# Recognizing a Treble-Clef Zinc-Finger Domain with a Minibinder

A binder at this site must pair with an exposed strand while accommodating mixed chemistry on either side. The target is the elongation factor G-binding protein C-terminal treble-clef zinc-finger domain-containing protein from Subtercola, possibly represented here by a single domain. Its Asn107 to Tyr112 strand offers backbone hydrogen bonds, and around it nonpolar side chains lie among charged ones.

Target sequence: MTGMQIRHSIVNGSAAEVANIVLPSDFVELDWANLDFLGWRDSHSPHLGYIIRWNGDEPEGIIVREADGPLSRRRMMMCQLCRATHTEHGVSLFSAKRSGEAGLAGNTVGTYICANLGCSANIRVEVPHASYYADPQSVLDQKVEGLQSRVNGFLGDVMRPLD

Starting binder, 91 residues: MKLKDMSAEELIKLAEEKVKEAKEKGDPEKLMAEVGEVARALKTLKDLIKMLEALEKLGLAIPFFPDEAVILFFDGDRFYGVEIPLSNFKN

In silico complex, binder last:
């Protein structure tokens, strides 16, 4: 996947916002076979991030923004995409402007996501080996399916028209 | 009655009613879009701040952004809300 394909995949950004996207520093070295989606924080605009999914050769992506606010930071927080739990600052509230007319009116959706937007790597580090009867690859496959389903659900919410 | 004809106090009450309705019905997506329309009908930043304070007391998340008002309702799974540029308001 090229940087131009990524820029053209963004459904909720202005032309200026899309043009200003800073790709990951390791973009050329990405292991696409082990990515369920591509997520990263913008190094020039640290509160911005990007989530790119693909269905075969057709990428779709969104711009997300980390929300600062009086949210509890003392609890263990769970990422709503990969279901990993983190302590302090490992999970953030991210919001995305909706696509189309709804987004022009300022309508947004949001959820809790791993602060580094690196859910694909996070689920692979957490390889289960505590069960006598669970095949580790089968457990990972279920986590991958769940992650993809929840990413698709969130991006679907960004793209669904308000009726 | 049109939103433009309502006082700030009437608009704040209307926004509170829509939030309470979203809590009862569990249908925040449209109701929060309507809260956004109500908030945009306010004329001054002072009145917007009053609305934000009232909504925060109802439990909505009001994260800080330097150039926008952001109002978020959490339904247990998603945040639904609106972003409103502060430049839309006088003072």
């Amino acid at each position: 996947m090229t940087g131009m394909q990524i820029r053209h995949s963004i459904v909720n950004g202005s032309a200026a916002e899309v043009a200003n996207i800073v790709l990951p520093s390791d973009f050329v070295e990405l292991d696409w076979a082990n990515l369920d989606f591509l997520g990263w924080r913008d190094s020039h605009s640290p509160h911005l991030g990007y989530i790119i999914r693909w269905n075969g050769d057709e990428p779709e992506g969104i711009i997300v923004r980390e929300a600062d606010g009086p949210l509890s930071r003392r609890r263990m927080m769970m990422c709503q995409l990969c279901r990993a739990t983190h302590t302090e600052h490992g999970v953030s509230l991210f919001s995305a402007k909706r696509s189309g007319e709804a987004g022009l009116a300022g309508n947004t959706v949001g959820t809790y996501i791993c602060a580094n937007l690196g859910c694909s790597a996070n689920i692979r580090v957490e390889v289960p080996h505590a069960s006598y009867y669970a095949d580790p690859q089968s457990v990972l496959d279920q986590k991958v399916e769940g992650l993809q389903s929840r990413v698709n659900g969130f991006l679907g919410d960004v793209m669904r028209p308000l009726d | 009655m049109k939103l433009k004809d309502m006082s700030a106090e009437e608009l704040i009450k209307l926004a509170e009613e829509k939030v309470k309705e979203a809590k009862e019905k569990g249908d925040p997506e449209k109701l929060m879009a309507e809260v956004g329309e109500v908030a945009r009908a306010l004329k001054t930043l002072k009145d917007l701040i009053k609305m934000l304070e009232a909504l925060e007391k109802l439990g909505l998340a009001i994260p800080f952004f330097p150039d926008e008002a952001v109002i978020l309702f959490f339904d247990g799974d998603r945040f639904y809300g609106v972003e409103i540029p502060l430049s839309n308001f006088k003072n």

The binder lays its third strand along the target strand, with its first strand and second helix on the flanks. All structures and effects come from comparing computed models, and none is measured. Each candidate is judged against the incumbent, the best design so far. Residues belong to the binder unless identified as the target's.

## 1. F65W + R78W

Phe65, in the first strand, rests on target Ala67. Arg78, in the loop before the third strand, lies against target Phe154 and forms a salt bridge with target Asp157. The predicted consequence for complex formation is a large loss. No reliable arrangement of the two proteins emerges. Two bulky indoles may be hard to accommodate, but their effects cannot be separated.

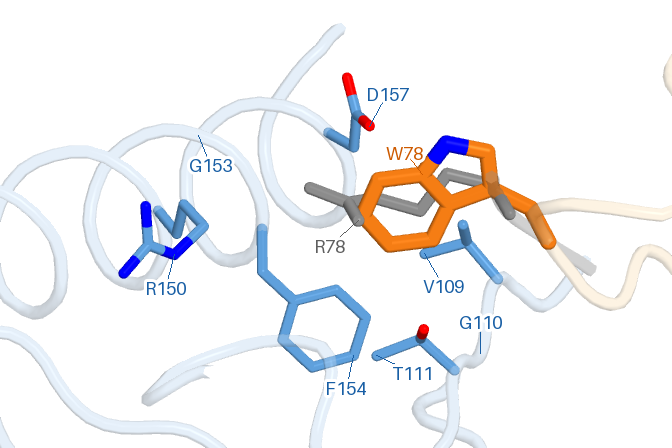
R78W near target Phe154 and Asp157, with the old side chain in gray, the new one in orange and target residues in blue. Dashes in these pictures mark polar contacts in a single prediction; the text counts only contacts that most of the models share.

## 2. F65M + R78K

The same residues, touching target Ala67, Phe154 and Asp157, give way to flexible chains. It seems from the prediction that the pair is highly unfavorable to binding. Again the binder finds no dependable placement. Lysine retains the positive charge, so charge at position 78 evidently does not suffice in this combination.

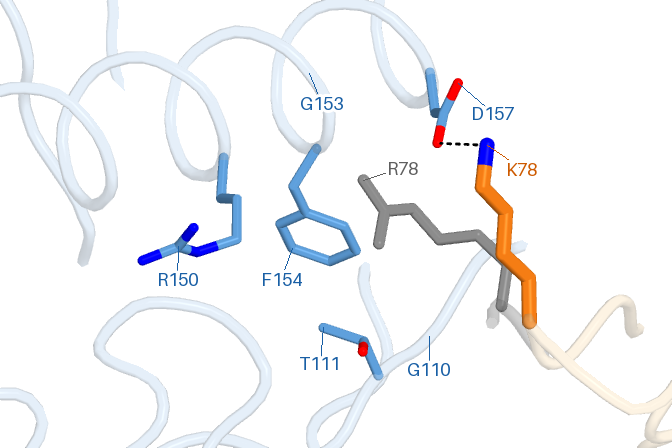
R78K beside target Arg150, Phe154 and Asp157.

## 3. A61F

Ala61, in the first strand, only grazes target Leu71. My guess from the model is that A61F strengthens binding. The ring settles against target Pro70 and Leu93, while Arg78 gains contact with target Val109. Phenylalanine probably covers nonpolar surface that a methyl group cannot reach. This candidate becomes the incumbent.

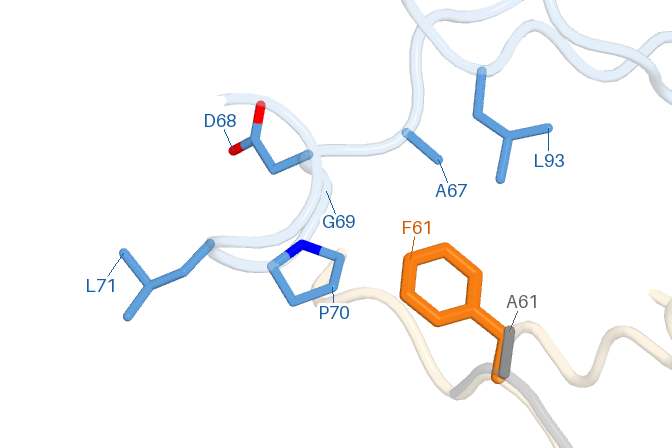
A61F among target Pro70, Leu71 and Leu93.

## 4. A33V

Ala33, in the second helix, lies just within reach of target Asn107 and Leu162. Predicted binding under A33V is improved, and the replacement joins A61F in the incumbent. Valine makes the same faint contacts, so these do not explain the gain, although a slightly larger nonpolar group is a plausible neighbor for leucine.

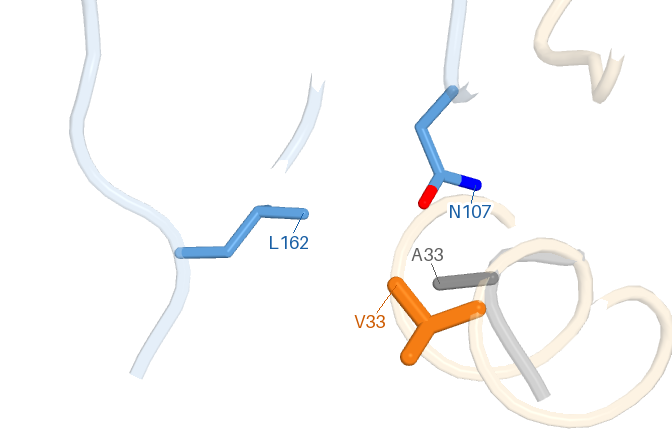
A33V with target Asn107 and Leu162.

## 5. R78Y

Arg78 now meets target Val109 and Phe154 and pairs with target Asp157. In the model, R78Y renders the binder far less sticky toward the target. Tyrosine keeps both nonpolar contacts and adds target Thr111, but forms no salt bridge. The contacts cannot distinguish a cost of lost charge from a poor fit of the rigid ring.

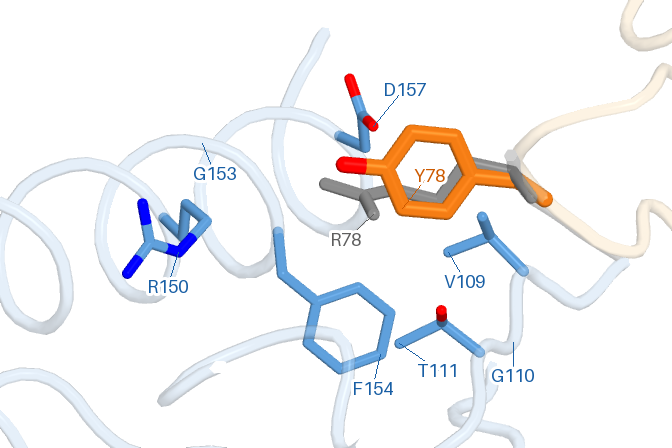
R78Y near target Val109, Thr111, Phe154 and Asp157.

## 6. E29Y

Glu29, in the second helix, forms salt bridges with target Arg98 and Arg160 and touches target Leu162. Our model suggests that E29Y hinders recognition. Tyrosine lies against target Arg98, Asp157 and Arg160 and hydrogen-bonds to the aspartate. These contacts look reasonable, but the ring may be too bulky for this polar cluster.

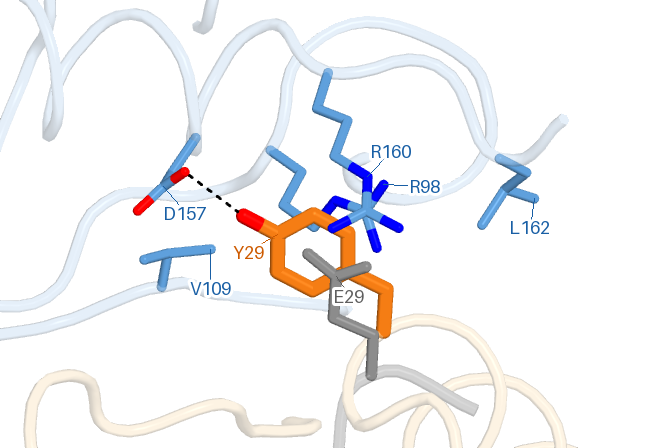
E29Y among target Arg98, Asp157, Arg160 and Leu162.

## 7. Y80F

Tyr80, in the third strand, leans on target Val109. Removing its hydroxyl makes essentially no difference to predicted complex formation. Phenylalanine keeps the contact, and Phe74 picks up target Tyr112. The ring appears sufficient in this setting, but without a gain the incumbent retains tyrosine.

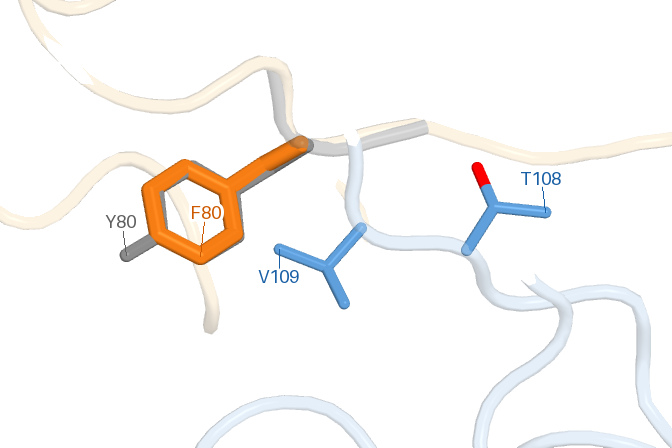
Y80F beside target Thr108 and Val109.

## 8. R40M + V82A

Arg40, in the second helix, hydrogen-bonds to the backbone of target Ala105, while Val82, in the third strand, sits against target Gly106. The pair appears strongly unfavorable to computed binding. Methionine finds no lasting partner, and alanine only brushes target Gly106 through Thr108. Other contacts rearrange, and Asp77 loses its backbone hydrogen bond to target Thr111. Either the missing arginine bond or the thinner packing could loosen the pairing.

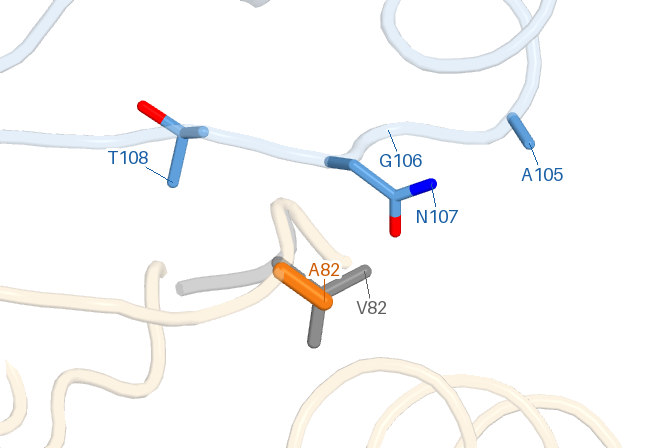
V82A alongside target Ala105, Gly106, Asn107 and Thr108.

## 9. R78S + E83N

Arg78 contacts target Val109, Phe154 and Asp157. Glu83, in the third strand, pairs with target Arg65, touches target Thr108 and shares a backbone hydrogen bond with target Gly106. The expectation is that these replacements greatly weaken binding. The model yields no convincing complex. Shortening side chains at both ends of the strand may remove too much support, though neither replacement is isolated.

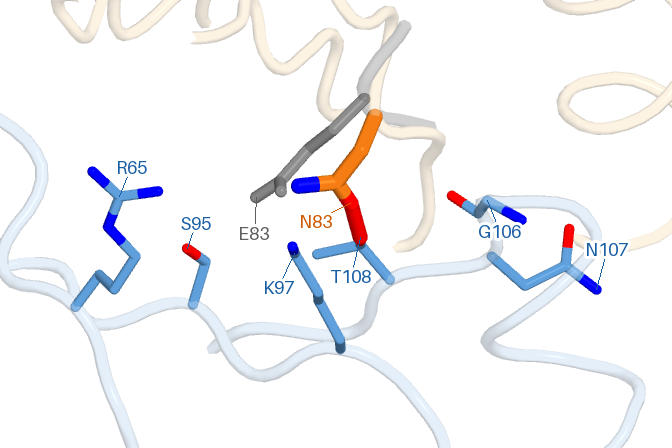
E83N near target Arg65, Lys97, Gly106 and Thr108.

## 10. M32A

Met32, in the second helix, hydrogen-bonds through its backbone to target Asn107. Modelled binding under M32A is impaired. Alanine scarcely reaches the asparagine, and Phe65 loses target Ala67. Since alanine has the same backbone groups, the methionine side chain may act indirectly, holding the helix in position.

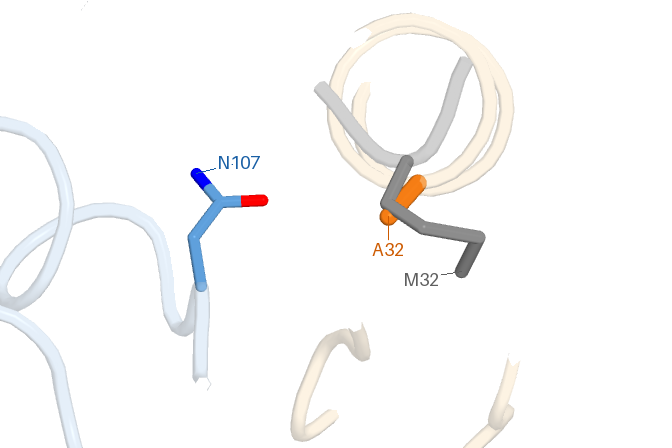
M32A next to target Asn107.

## 11. R78M

Arg78, with its contacts to target Val109 and Phe154 and its salt bridge to target Asp157, gives way to a long neutral chain. R78M is predicted to make the binder much less sticky. Methionine touches target Phe154 and Asp157 but loses the valine and the salt bridge. The bonds from Asp77 to target Thr111 and from Glu83 to target Arg65 also vanish, suggesting a disturbance along the whole strand.

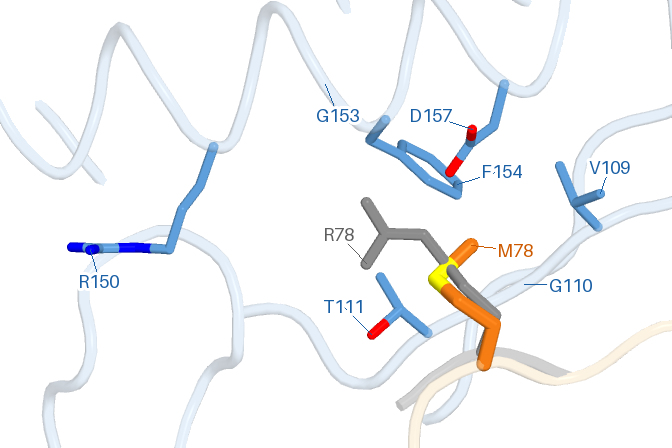
R78M near target Val109, Phe154 and Asp157.

## 12. G81Q

Gly81, midway along the third strand, hydrogen-bonds through its backbone to target Asn107 and Thr108. Our model suggests that G81Q severely hinders recognition. No trustworthy binding geometry remains. The likely reason is steric, since a strand held so close to the target may leave no room for glutamine.

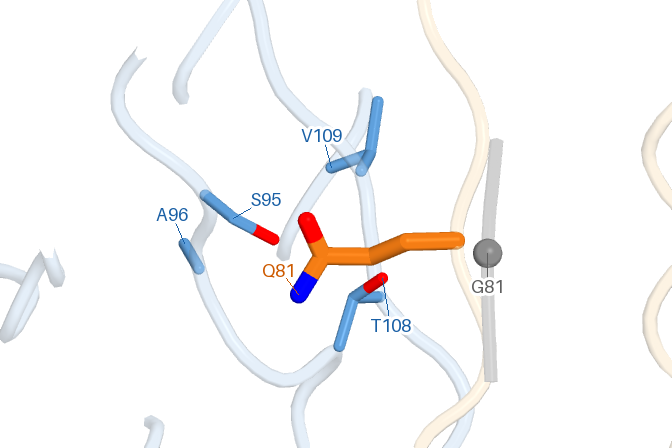
G81Q, laid onto the earlier design's pose, near target Ser95, Ala96, Thr108 and Val109.

## 13. F61V

In the incumbent, Phe61 lies along target Asp68, Gly69 and Pro70. For F61V, the computed consequence is a loss in complex formation. Valine holds no persistent target contact, although Glu83 gains one with target Lys97. Like the original alanine, it is nonpolar but probably too short, which points to reach as the advantage of phenylalanine.

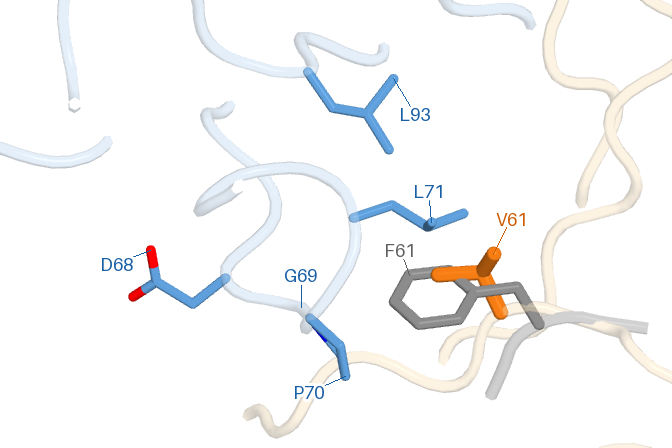
F61V facing target Asp68, Gly69, Pro70 and Leu71.

## 14. G81S

Gly81, bonded through its backbone to target Asn107 and Thr108, now receives a small polar side chain. It seems that G81S is very unfavorable to predicted binding. As with glutamine, no credible complex forms. Even serine may obstruct the strand pairing, or the backbone may need a conformation that glycine adopts most easily.

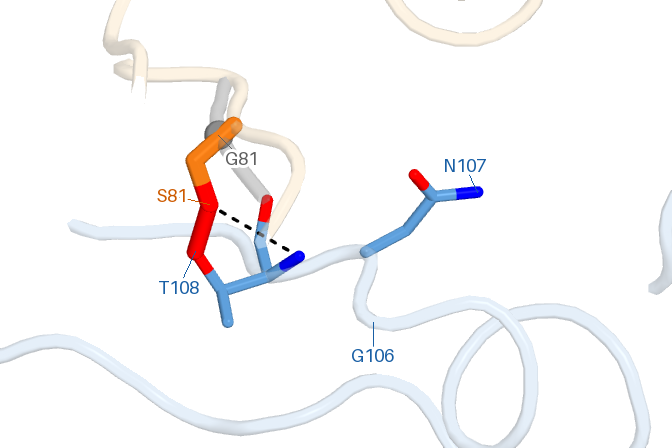
G81S beside target Gly106, Asn107 and Thr108.

## 15. E29A + P63E

Glu29 pairs with target Arg98 and Arg160 and touches target Leu162, while Pro63, in the first strand, skims target Asp68. My guess from the computation is that the pair strengthens binding, and both replacements enter the incumbent.

Ala29 hardly meets the arginines, but Asp27 takes up a salt bridge with target Arg160. Glu63 lies along target Gly69, Pro70 and Leu71 and hydrogen-bonds to the leucine's backbone. Phe65 shifts to target Asp68, and Glu68 loses its salt bridge to target Arg65. A closer fit of the first strand may contribute, but credit belongs to the pair. The Glu29 salt bridges are evidently dispensable here.

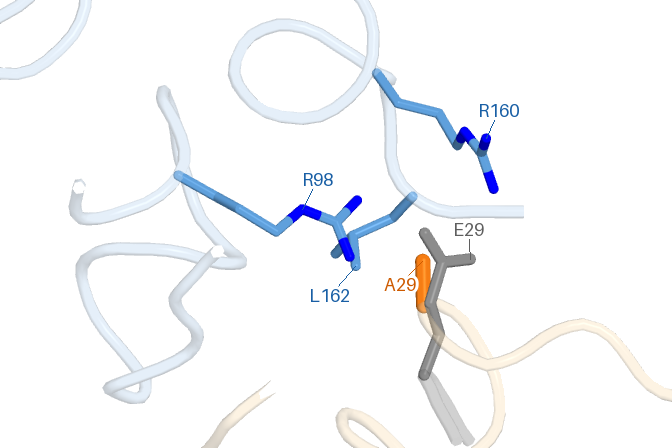
E29A near target Arg98, Arg160 and Leu162.

## 16. A29Y + V33T

Ala29 lies at the fringe of target Arg98 and Arg160, and Val33 now rests on target Leu162. Expected binding under this pair is greatly impaired. Tyrosine again contacts both arginines and bonds to target Asp157, while threonine keeps the leucine contact. Hydrogen bonds from Met32 to target Asn107 and from Tyr80 to target Asp157 disappear. The ring may displace useful interactions, consistent with E29Y, but the added polarity at position 33 could share the blame.

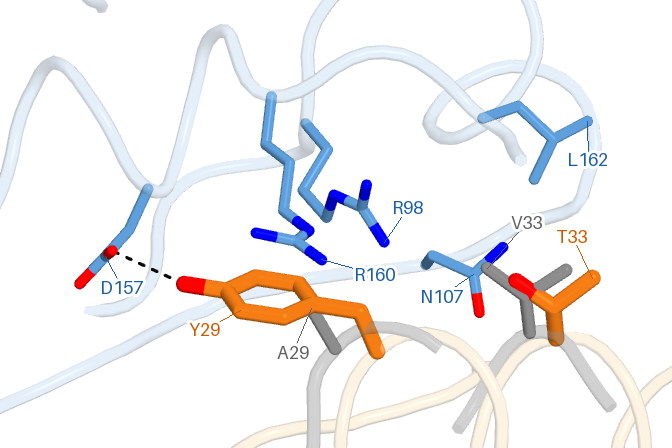
A29Y + V33T among target Arg98, Asn107, Asp157, Arg160 and Leu162.

## 17. F79I + E83S

Phe79, in the third strand, contacts target Leu71, Leu93 and Tyr112. Glu83 now pairs with target Lys97 and touches target Thr108. Their backbones bond to target Gly110 and Gly106, respectively. In the model, the pair leaves the binder about as sticky as before, and the incumbent stands.

Both backbone bonds survive. Isoleucine keeps target Leu93 and Tyr112, Leu72 picks up target Leu71, and serine gives up the salt bridge. Preserved strand pairing and nonpolar coverage probably account for the tolerance.

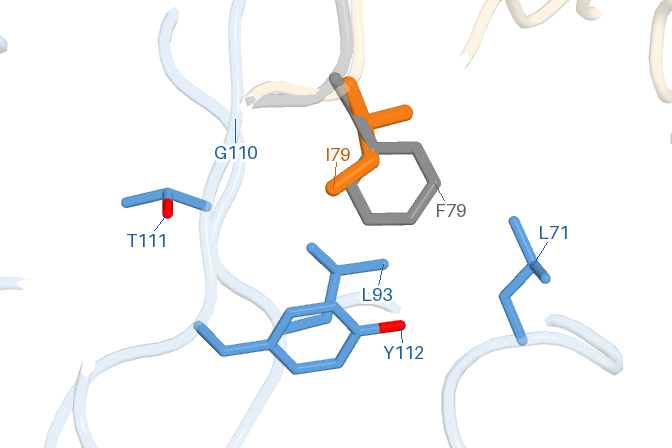
F79I among target Leu71, Leu93, Gly110 and Tyr112.

## 18. R78I

Arg78 spans target Val109, Gly153, Phe154 and Asp157, with a salt bridge to the last. Our model suggests that R78I has little effect on recognition, so arginine stays. Isoleucine contacts target Val109, Thr111 and Phe154, and Phe79 gains packing against target Gly110.

The salt bridge is therefore not essential in this incumbent. Tyrosine touches the same three residues yet fares far worse, so the contacts alone do not explain the difference. A compact branched shape may fit better, though tyrosine and methionine are tested in an earlier background.

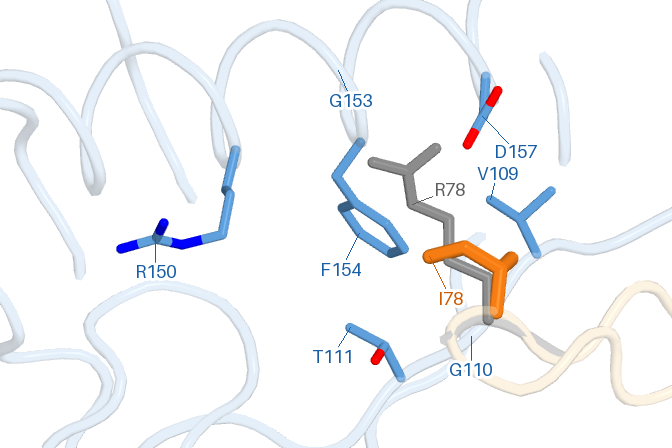
R78I near target Val109, Thr111, Phe154 and Asp157.

## What the target asks of a binder

The best design overall carries E29A + A33V + A61F + P63E. Its interface is modelled with confidence, and its predicted binding is far better than that of the starting binder.

Final binder: MKLKDMSAEELIKLAEEKVKEAKEKGDPAKLMVEVGEVARALKTLKDLIKMLEALEKLGLFIEFFPDEAVILFFDGDRFYGVEIPLSNFKN

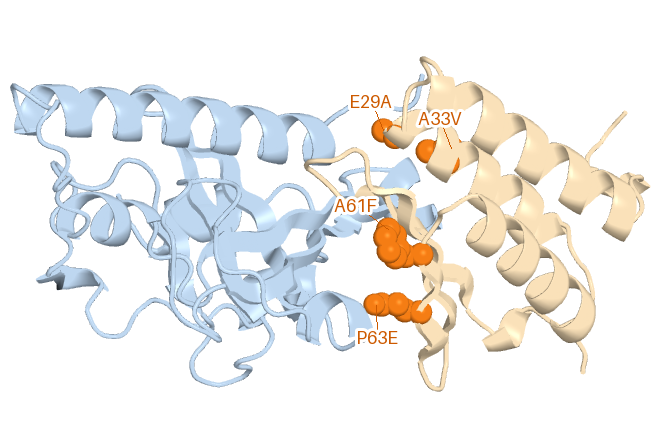
The whole final complex, with the target in pale blue, the binder in pale orange and side chains that differ from the start as orange spheres.

The predictions favor a third strand paired closely with target Gly106 through Gly110, with glycine at position 81. Position 79 suits a nonpolar side chain against target Leu93 and Tyr112, and position 80 accepts either tyrosine or phenylalanine over target Val109. Position 78, facing target Phe154, favors arginine and tolerates isoleucine. The Glu83 salt bridge appears optional, at least alongside F79I.

On one flank, the models prefer a large nonpolar ring at position 61, near target Pro70 and Leu71, and glutamate at 63 in combination with alanine at 29. On the other, they favor methionine at 32 and valine at 33, the latter beside target Leu162.

They disfavor adding a side chain at 81, tyrosine at 29, tyrosine or methionine at 78, and short residues at 32 or 61. The pairs Arg40 with Val82, and Phe65 with Arg78, are best not replaced together as they are here, since each such candidate brings a large predicted loss.